The target was a DNA-binding helix-turn-helix protein from Mogibacterium sp. CM50. Its site was largely helical, with a patch of aromatic and aliphatic side chains beside a polar region rich in arginine and lysine.

Target sequence: MVRKIRCNLLFAIGEVYFISEIYFTYIDRLNMKNILRELREKNNWTQRELSSKLGVSTRTIISLEKGHFNPSIKVAYKCSLIFGCPIEKIFCLEENYDNDRKEILR

Starting design, an 83-residue minibinder: QDDEEYEILNVFQRGNRVVFVARDENGNAWIGQFDLEPDPDDEEPDEVIAAQIPPPGEDEDEPKYKLIPKRVVDQVRQIVAQQ

The two are predicted to dock like this:
Amino acid sequence: MVRKIRCNLLFAIGEVYFISEIYFTYIDRLNMKNILRELREKNNWTQRELSSKLGVSTRTIISLEKGHFNPSIKVAYKCSLIFGCPIEKIFCLEENYDNDRKEILR
Amino acid sequence: QDDEEYEILNVFQRGNRVVFVARDENGNAWIGQFDLEPDPDDEEPDEVIAAQIPPPGEDEDEPKYKLIPKRVVDQVRQIVAQQ
């Protein structure tokens, strides 16, 4: 389970205090699901080889594969060209932005 | 950049995952995550890219991201290592 190691009571997300799982839920909702690692492995490329193809650092590839941030539109486009796969599928845009999509389509 | 001071506000652990909140010198709060034991399939050590927790009253449009200095991540690792 979640182990609370340090919690500043004066800082909490929203009105929820002391619930350590809310921070994991928060960051999990920020994490960008994608199939980048799967596509790279299917092509038998190393992370370094993919970074060279995309013109970014290997550490950037590692962070992108883990979903820790959104790629720039330029990097996302390059991925679609390299893998022959739409950006929406590579970066799971419908799933990642499900709330936005539902709100816009209301 | 490496000399920017951060205040570590929250640290939580679930298994191999650590989530933390740090405040920068401008008072902005950043939420970051990392694995205690790195993924053996990763060719390089993790970098921690944190997302800004938006200030009260501001919309959560697109998250702003910031690379957290290794020395700050190491401080979080030391906090986790303490019993």

All structures and outcomes here were computed, and none has been tested by experiment. In the starting model, the binder's sheet lay against target Tyr23, Phe24 and Ile27, while an acidic loop reached target Arg37, Arg48, Arg59 and Lys66. Each variant was made from the best design so far and compared with it.

The first variant combined Q33R and Q52V. Binder Gln33, on the third strand, lay against target Ile27 and His68 and hydrogen-bonded to Asn31, while binder Gln52 grazed target Tyr26. The pair rendered the binder less potent in the prediction. Arginine kept the packing but lost the hydrogen bond, a loss that a new backbone bond from binder Val52 to target Tyr26 may not have repaid.

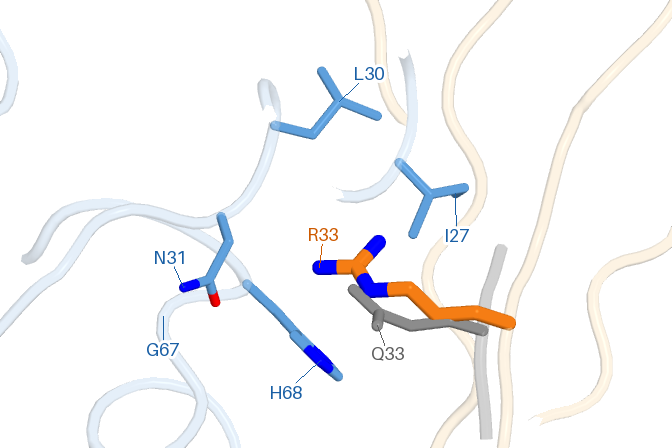
Q33R beside target Ile27, Asn31 and His68, with the old side chain gray, the new one orange and target residues blue. The close-ups each come from a single predicted structure, whose polar contacts are dashed; the discussion ignores those that don't recur across predictions.

Q33S changed the same glutamine, together with E43H in the acidic loop. Binder Glu43 had rested on target Thr46 and Gln47 and hydrogen-bonded to the backbone of Gln47 and Arg48. The computed verdict was far worse, and no reliable pose emerged. Serine may have been too short, and histidine a poor substitute for a carboxylate that can accept bonds from backbone amides.

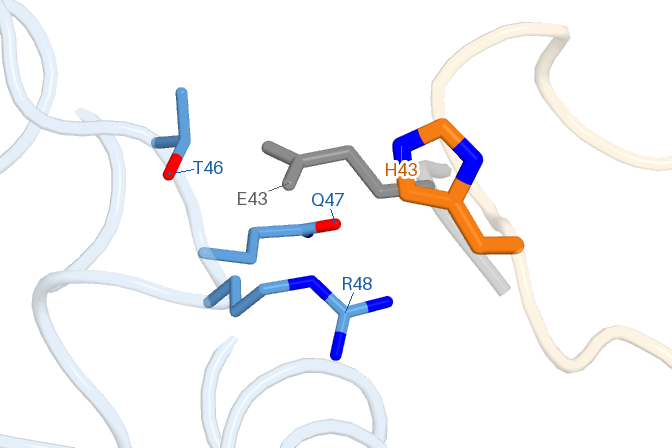
E43H with target Thr46, Gln47 and Arg48.

L9M came with E62K. Binder Leu9, on the first strand, paired backbones with target Asn8, and binder Glu62, in a loop, hydrogen-bonded to target Asn70 and Tyr97. This amounted to a loss for predicted binding. Methionine preserved the leucine's contacts, whereas lysine found no lasting partner, making position 62 the likelier cause.

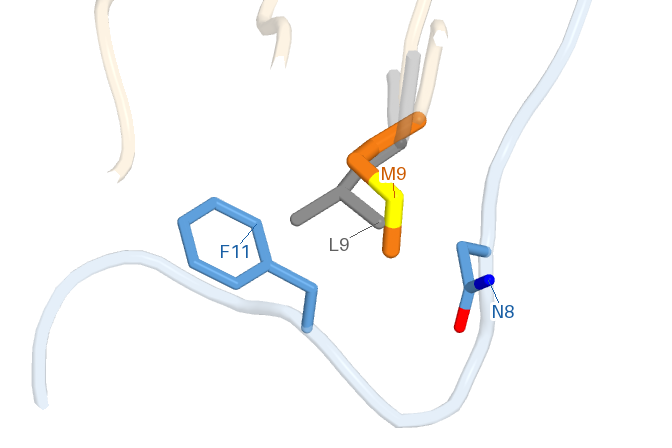
L9M near target Asn8 and Phe11.

R14A, V19I and I31L altered the sheet, and E43Q removed the charge from binder Glu43. Binder Arg14 and Val19 had both touched target Phe24, and binder Ile31 had sat among target Tyr23, Tyr26 and Ile27. The set left the binder with weaker predicted binding. It could not be placed reliably, so disturbed packing and lost charge remained equally possible explanations.

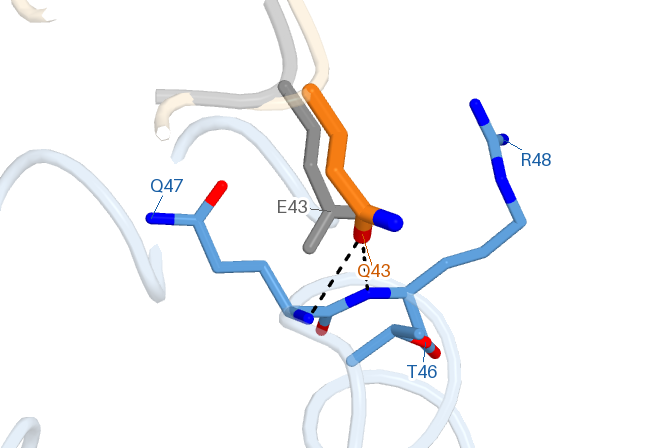
E43Q with target Thr46, Gln47 and Arg48.

F12L was paired with E62F. Binder Phe12 reached from the first strand to target Lys4, Cys7, Ser20, Tyr23 and Phe24, and binder Glu62 held target Asn70 and Tyr97. The prediction came out worse. Leucine kept the helix contacts but traded target Lys4 and Cys7 for Val2, and binder Phe62 made no steady contact. Either the missing ring at 12 or the missing hydrogen bonds at 62 could have been responsible.

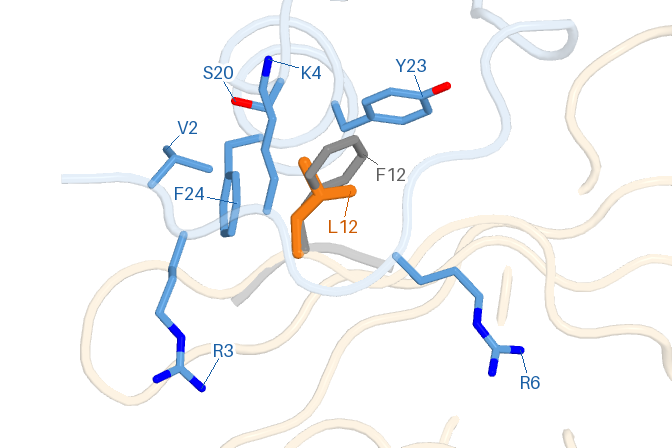
F12L among target Val2, Lys4, Ser20, Tyr23 and Phe24.

I31A and D35Y both fell on the third strand, where binder Ile31 met the hydrophobic patch and Asp35 only brushed target Lys66. Together they were a setback for modelled binding, and the pose was uncertain. Trimming isoleucine to alanine probably sacrificed buried surface, although the bulky tyrosine may also have interfered.

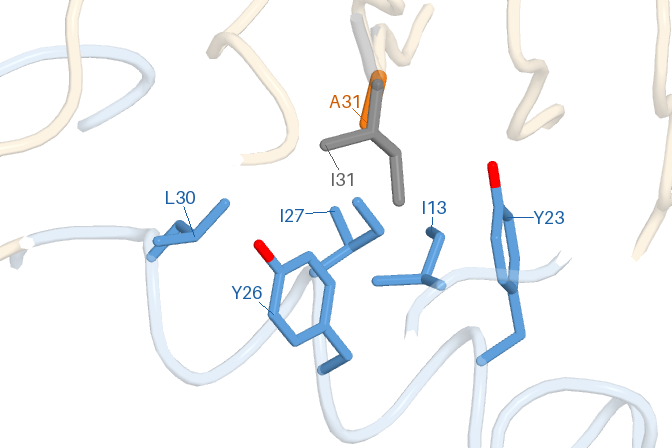
I31A facing target Tyr23, Tyr26, Ile27 and Leu30.

The next variant carried N10H, D46A, E47Q and I49V. Binder Asn10 had made only glancing contacts, while Asp46 formed a salt bridge with target Lys66, binder Glu47 lay against target Arg59, and binder Ile49 touched target Phe69. These substitutions made the binder more potent by prediction, and all were carried forward. The pose shifted and the first strand lost backbone bonds to target Ile5 and Arg6. Binder Ala46 now rested on target Lys66, which paired with binder Asp39, and binder Val49 reached target Leu30 and His68 as well as Phe69. The gain may have come from this reseating as a whole.

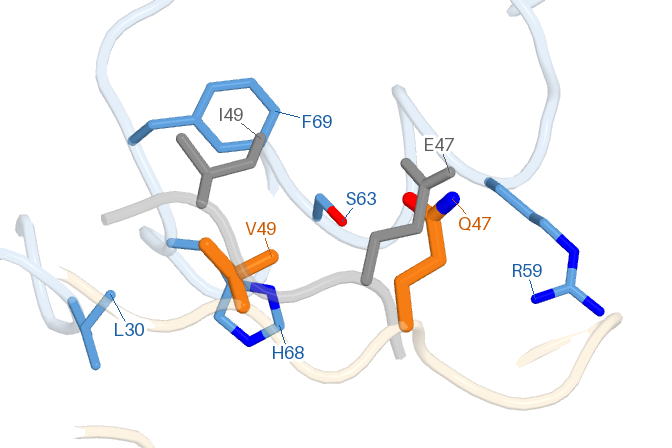
E47Q and I49V with target Leu30, Arg59, His68 and Phe69.

V21P was combined with the reversion V49I. Binder Val21, on the second strand, had no stable contact in the shifted pose, and Val49, on the fourth, touched target Leu30, His68 and Phe69. The computed verdict was better, and this became the best design so far. The binder moved again, bringing its Pro21 and Phe12 onto target Tyr23 and its Arg14 onto target Phe24, while its Ile49 kept only target Phe69. Fuller coverage of the aromatic patch plausibly outweighed the contacts given up.

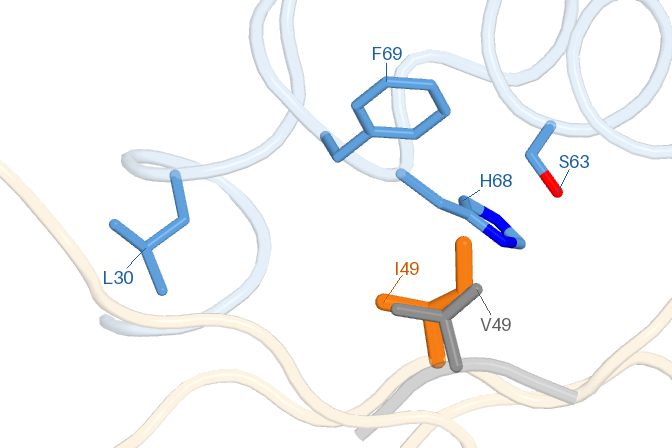
V49I near target Leu30, His68 and Phe69.

L9I, P21S, E43P and E44S came next. Binder Leu9 was by now disengaged, but Pro21 covered target Tyr23, binder Glu43 held the target backbone, and binder Glu44 lay along target Thr58 and Arg59. The result was a large loss for predicted binding, with no dependable pose. Proline has neither a carboxylate nor a backbone NH, so it may have unfastened the loop, and the serines offered little packing surface.

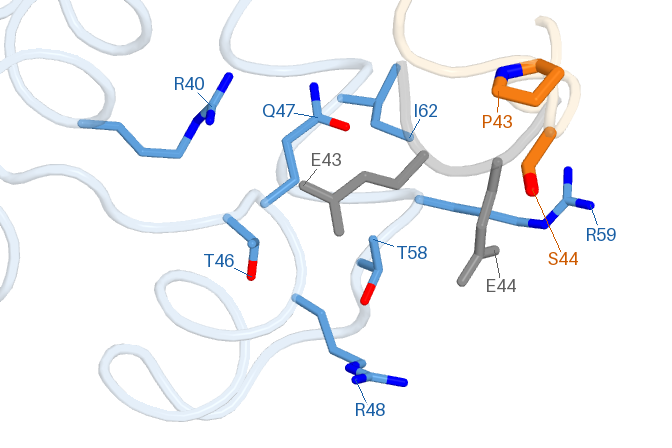
E43P and E44S, laid onto the earlier design's pose, with target Gln47, Arg48, Thr58 and Arg59.

P45D, A46D, I53A and P54V all lay in loops. The backbone of binder Pro45 bonded to target Arg59, binder Ala46 skimmed the basic region, and binder Ile53 and Pro54 grazed target Tyr26. The combination lowered the binder's predicted potency. Binder Asp46 regained its salt bridge to target Lys66, but binder Asp39 lost its own, and Asp45 scarcely reached target Arg59. The added charge seemed merely to exchange one pairing for another while a hydrogen bond was lost.

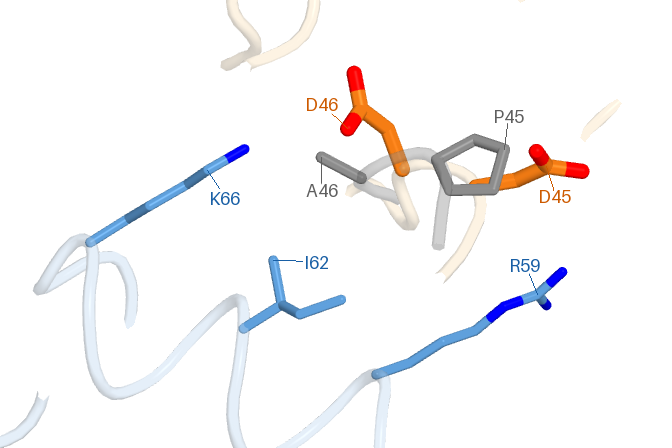
A46D and P45D beside target Arg59, Ile62 and Lys66.

D41E and P45T replaced binder Asp41, in light contact with target Arg37 and Gln47, and the proline bonded to target Arg59. The prediction was far worse, and the binder had no well-defined position. The old contacts hardly explained so large an effect, though the proline's rigidity may have helped shape the loop.

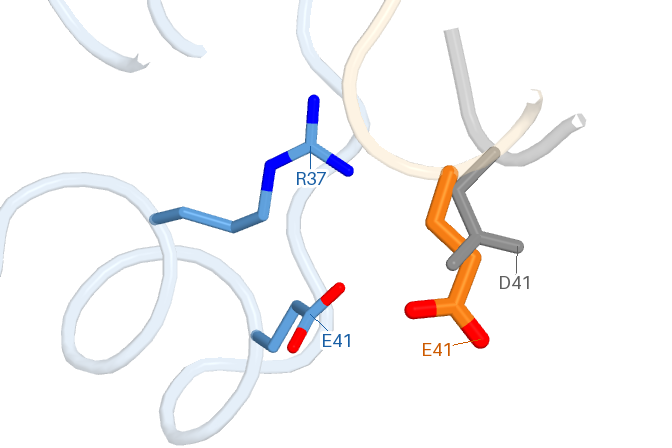
D41E, laid onto the earlier design's pose, near target Arg37 and Glu41.

E43M and P54D changed the binder glutamate bonded to target Gln47 and Arg48 and a proline at the edge of target Tyr26. Modelled binding suffered heavily, and no trustworthy pose was found. Methionine has roughly the reach of glutamate but cannot reproduce its hydrogen bonds, which was a likely part of the cause.

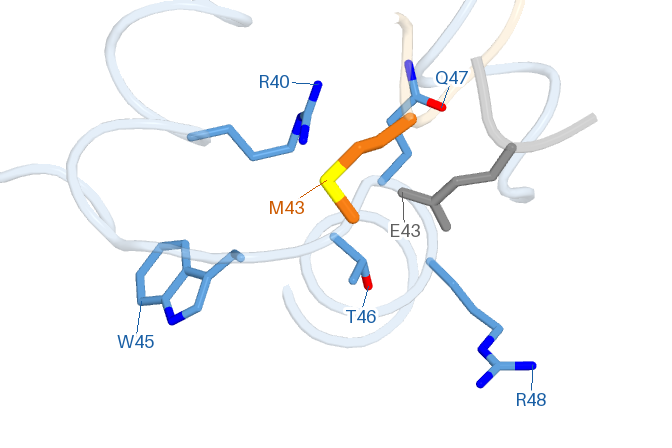
E43M, laid onto the earlier design's pose, with target Thr46, Gln47 and Arg48.

D39S, E43Y, P45I and Q47F rewrote much of the acidic loop. Binder Asp39 had paired with target Arg37 and Lys66, binder Glu43 had held the target backbone, and binder Pro45 and Gln47 had met target Arg59. The set rendered the binder far less potent in the prediction, without a settled pose. Neutral and mostly bulky side chains presumably suited this basic surface poorly.

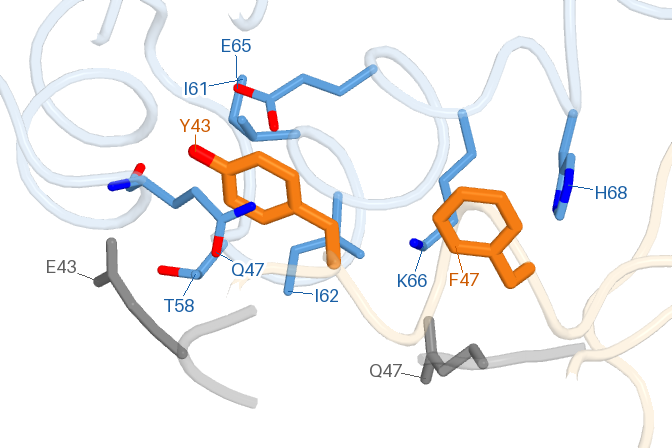
E43Y and Q47F, laid onto the earlier design's pose, near target Gln47, Thr58, Ile62 and Lys66.

R17V and R23T removed arginines from the second strand. Binder Arg17 lay on target Phe24 and formed a salt bridge with Asp28, whereas binder Arg23 had no regular partner. The computed call was worse. Valine still touched target Phe24, and binder Arg14 took over the pairing with target Asp28. That replacement may have been less favorable than having Arg17 supply both packing and charge.

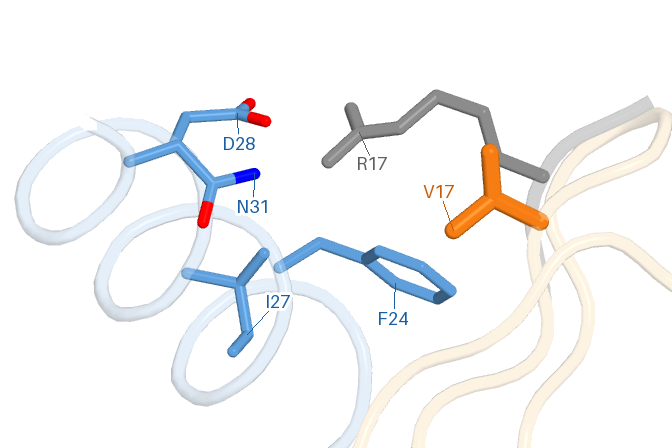
R17V beside target Phe24, Ile27 and Asp28.

Q13L altered a first-strand residue that only brushed target Phe24, and E43Q again neutralized the binder glutamate beside target Thr46, Gln47 and Arg48. On balance this was a loss for predicted binding. Leucine remained peripheral, and glutamine kept the hydrogen bonds but lost contact with target Thr46. A neutral amide generally accepts such bonds more weakly than a carboxylate, which could explain the decline.

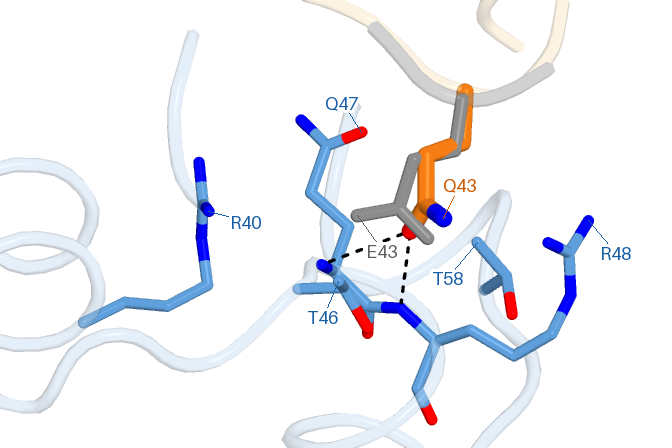
E43Q among target Arg40, Thr46, Gln47 and Arg48.

F12I, R23G, D42Q and A51G spanned both parts of the interface. Binder Phe12 touched target Ser20, Tyr23 and Phe24, and binder Asp42 bridged target Arg37 and Lys66 and hydrogen-bonded to Gln47. Binder Arg23 and Ala51 made little or no contact. The substitutions left predicted binding far weaker and the pose unresolved. Losing the ring or the charge could have mattered, as could placing flexible glycines in strands.

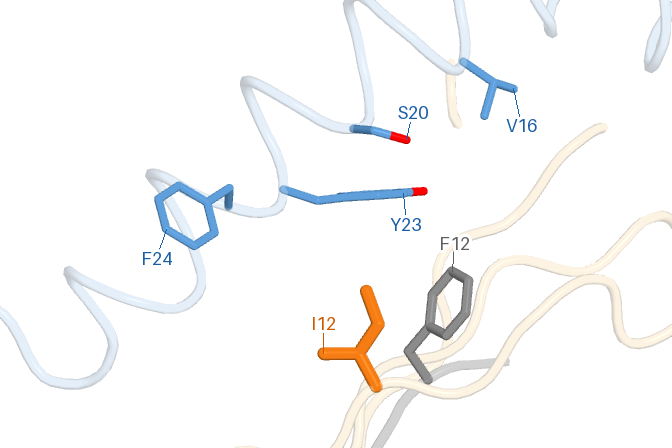
F12I facing target Val16, Ser20, Tyr23 and Phe24.

P21V restored valine where binder Pro21 met target Tyr23, and E60P changed a loop residue with no lasting target contact. The predicted verdict was better, and both were kept. Valine maintained the contact, and binder His10 joined it on target Tyr23. Binder Ala46 settled on target Ile62, and binder Gln47 paired backbones with target Arg59. Binder Pro60 remained unengaged, so the benefit was probably indirect, through valine's preference for strands or a stiffer loop.

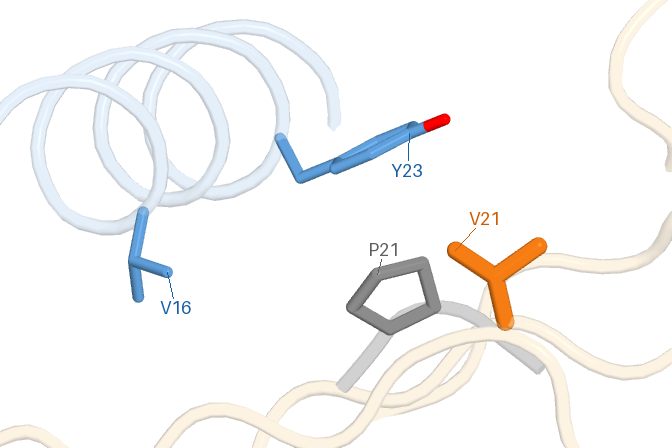
P21V with target Val16 and Tyr23.

V21K, A46D, Q47G and R77K followed. Binder Val21 lay on target Tyr23, binder Ala46 on target Ile62 and Lys66, and binder Gln47 along target Arg59 and Ser63, while Arg77 in the binder's helix had no steady partner. This proved a large loss for computed binding. Binder Lys21 still touched target Tyr23, and positions 46 and 47 kept backbone bonds to target Arg59, but their packing vanished and Asp46 formed no salt bridge. The loop had probably lost its close fit.

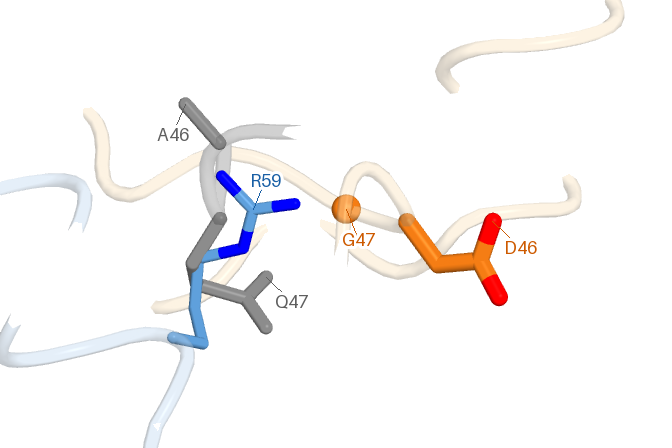
A46D and Q47G beside target Arg59, with the old binder laid onto the new pose.

The best design overall was the variant that introduced P21V and E60P. After the reversions at 21 and 49, it differed from the start by N10H, D46A, E47Q and E60P. Its predicted binding was far better than that of the starting design, and its interface was modelled with confidence.

Final sequence: QDDEEYEILHVFQRGNRVVFVARDENGNAWIGQFDLEPDPDDEEPAQVIAAQIPPPGEDPDEPKYKLIPKRVVDQVRQIVAQQ

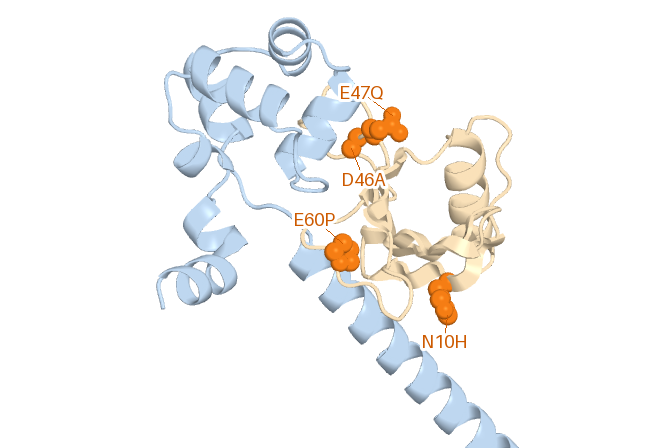
The final complex, with the target pale blue, the binder pale orange and side chains that differ from the start as orange spheres.

The predictions favored a binder that engaged both regions of the site. Over target Tyr23, Phe24 and Ile27, they favored a sheet with aromatic Phe12, aliphatic Val19, Val21 and Ile31, and an Arg17 able to reach target Asp28. Nearby, hydrogen-bonding side chains suited binder positions 33 and 62, and an aliphatic one at 49 covered target Phe69. Against the basic region, they favored a loop with carboxylates at 39 and 42 to 44, followed by Pro45 and the neutral Ala46 and Gln47.

The placement of charge appeared to matter more than its amount, since every variant that replaced binder Glu43 fared worse, yet so did those that returned aspartate to 46. The predictions also argued against shrinking the sheet's hydrophobic side chains or replacing binder Pro45 or Glu62. Because substitutions always came in groups, each of these preferences remained an inference.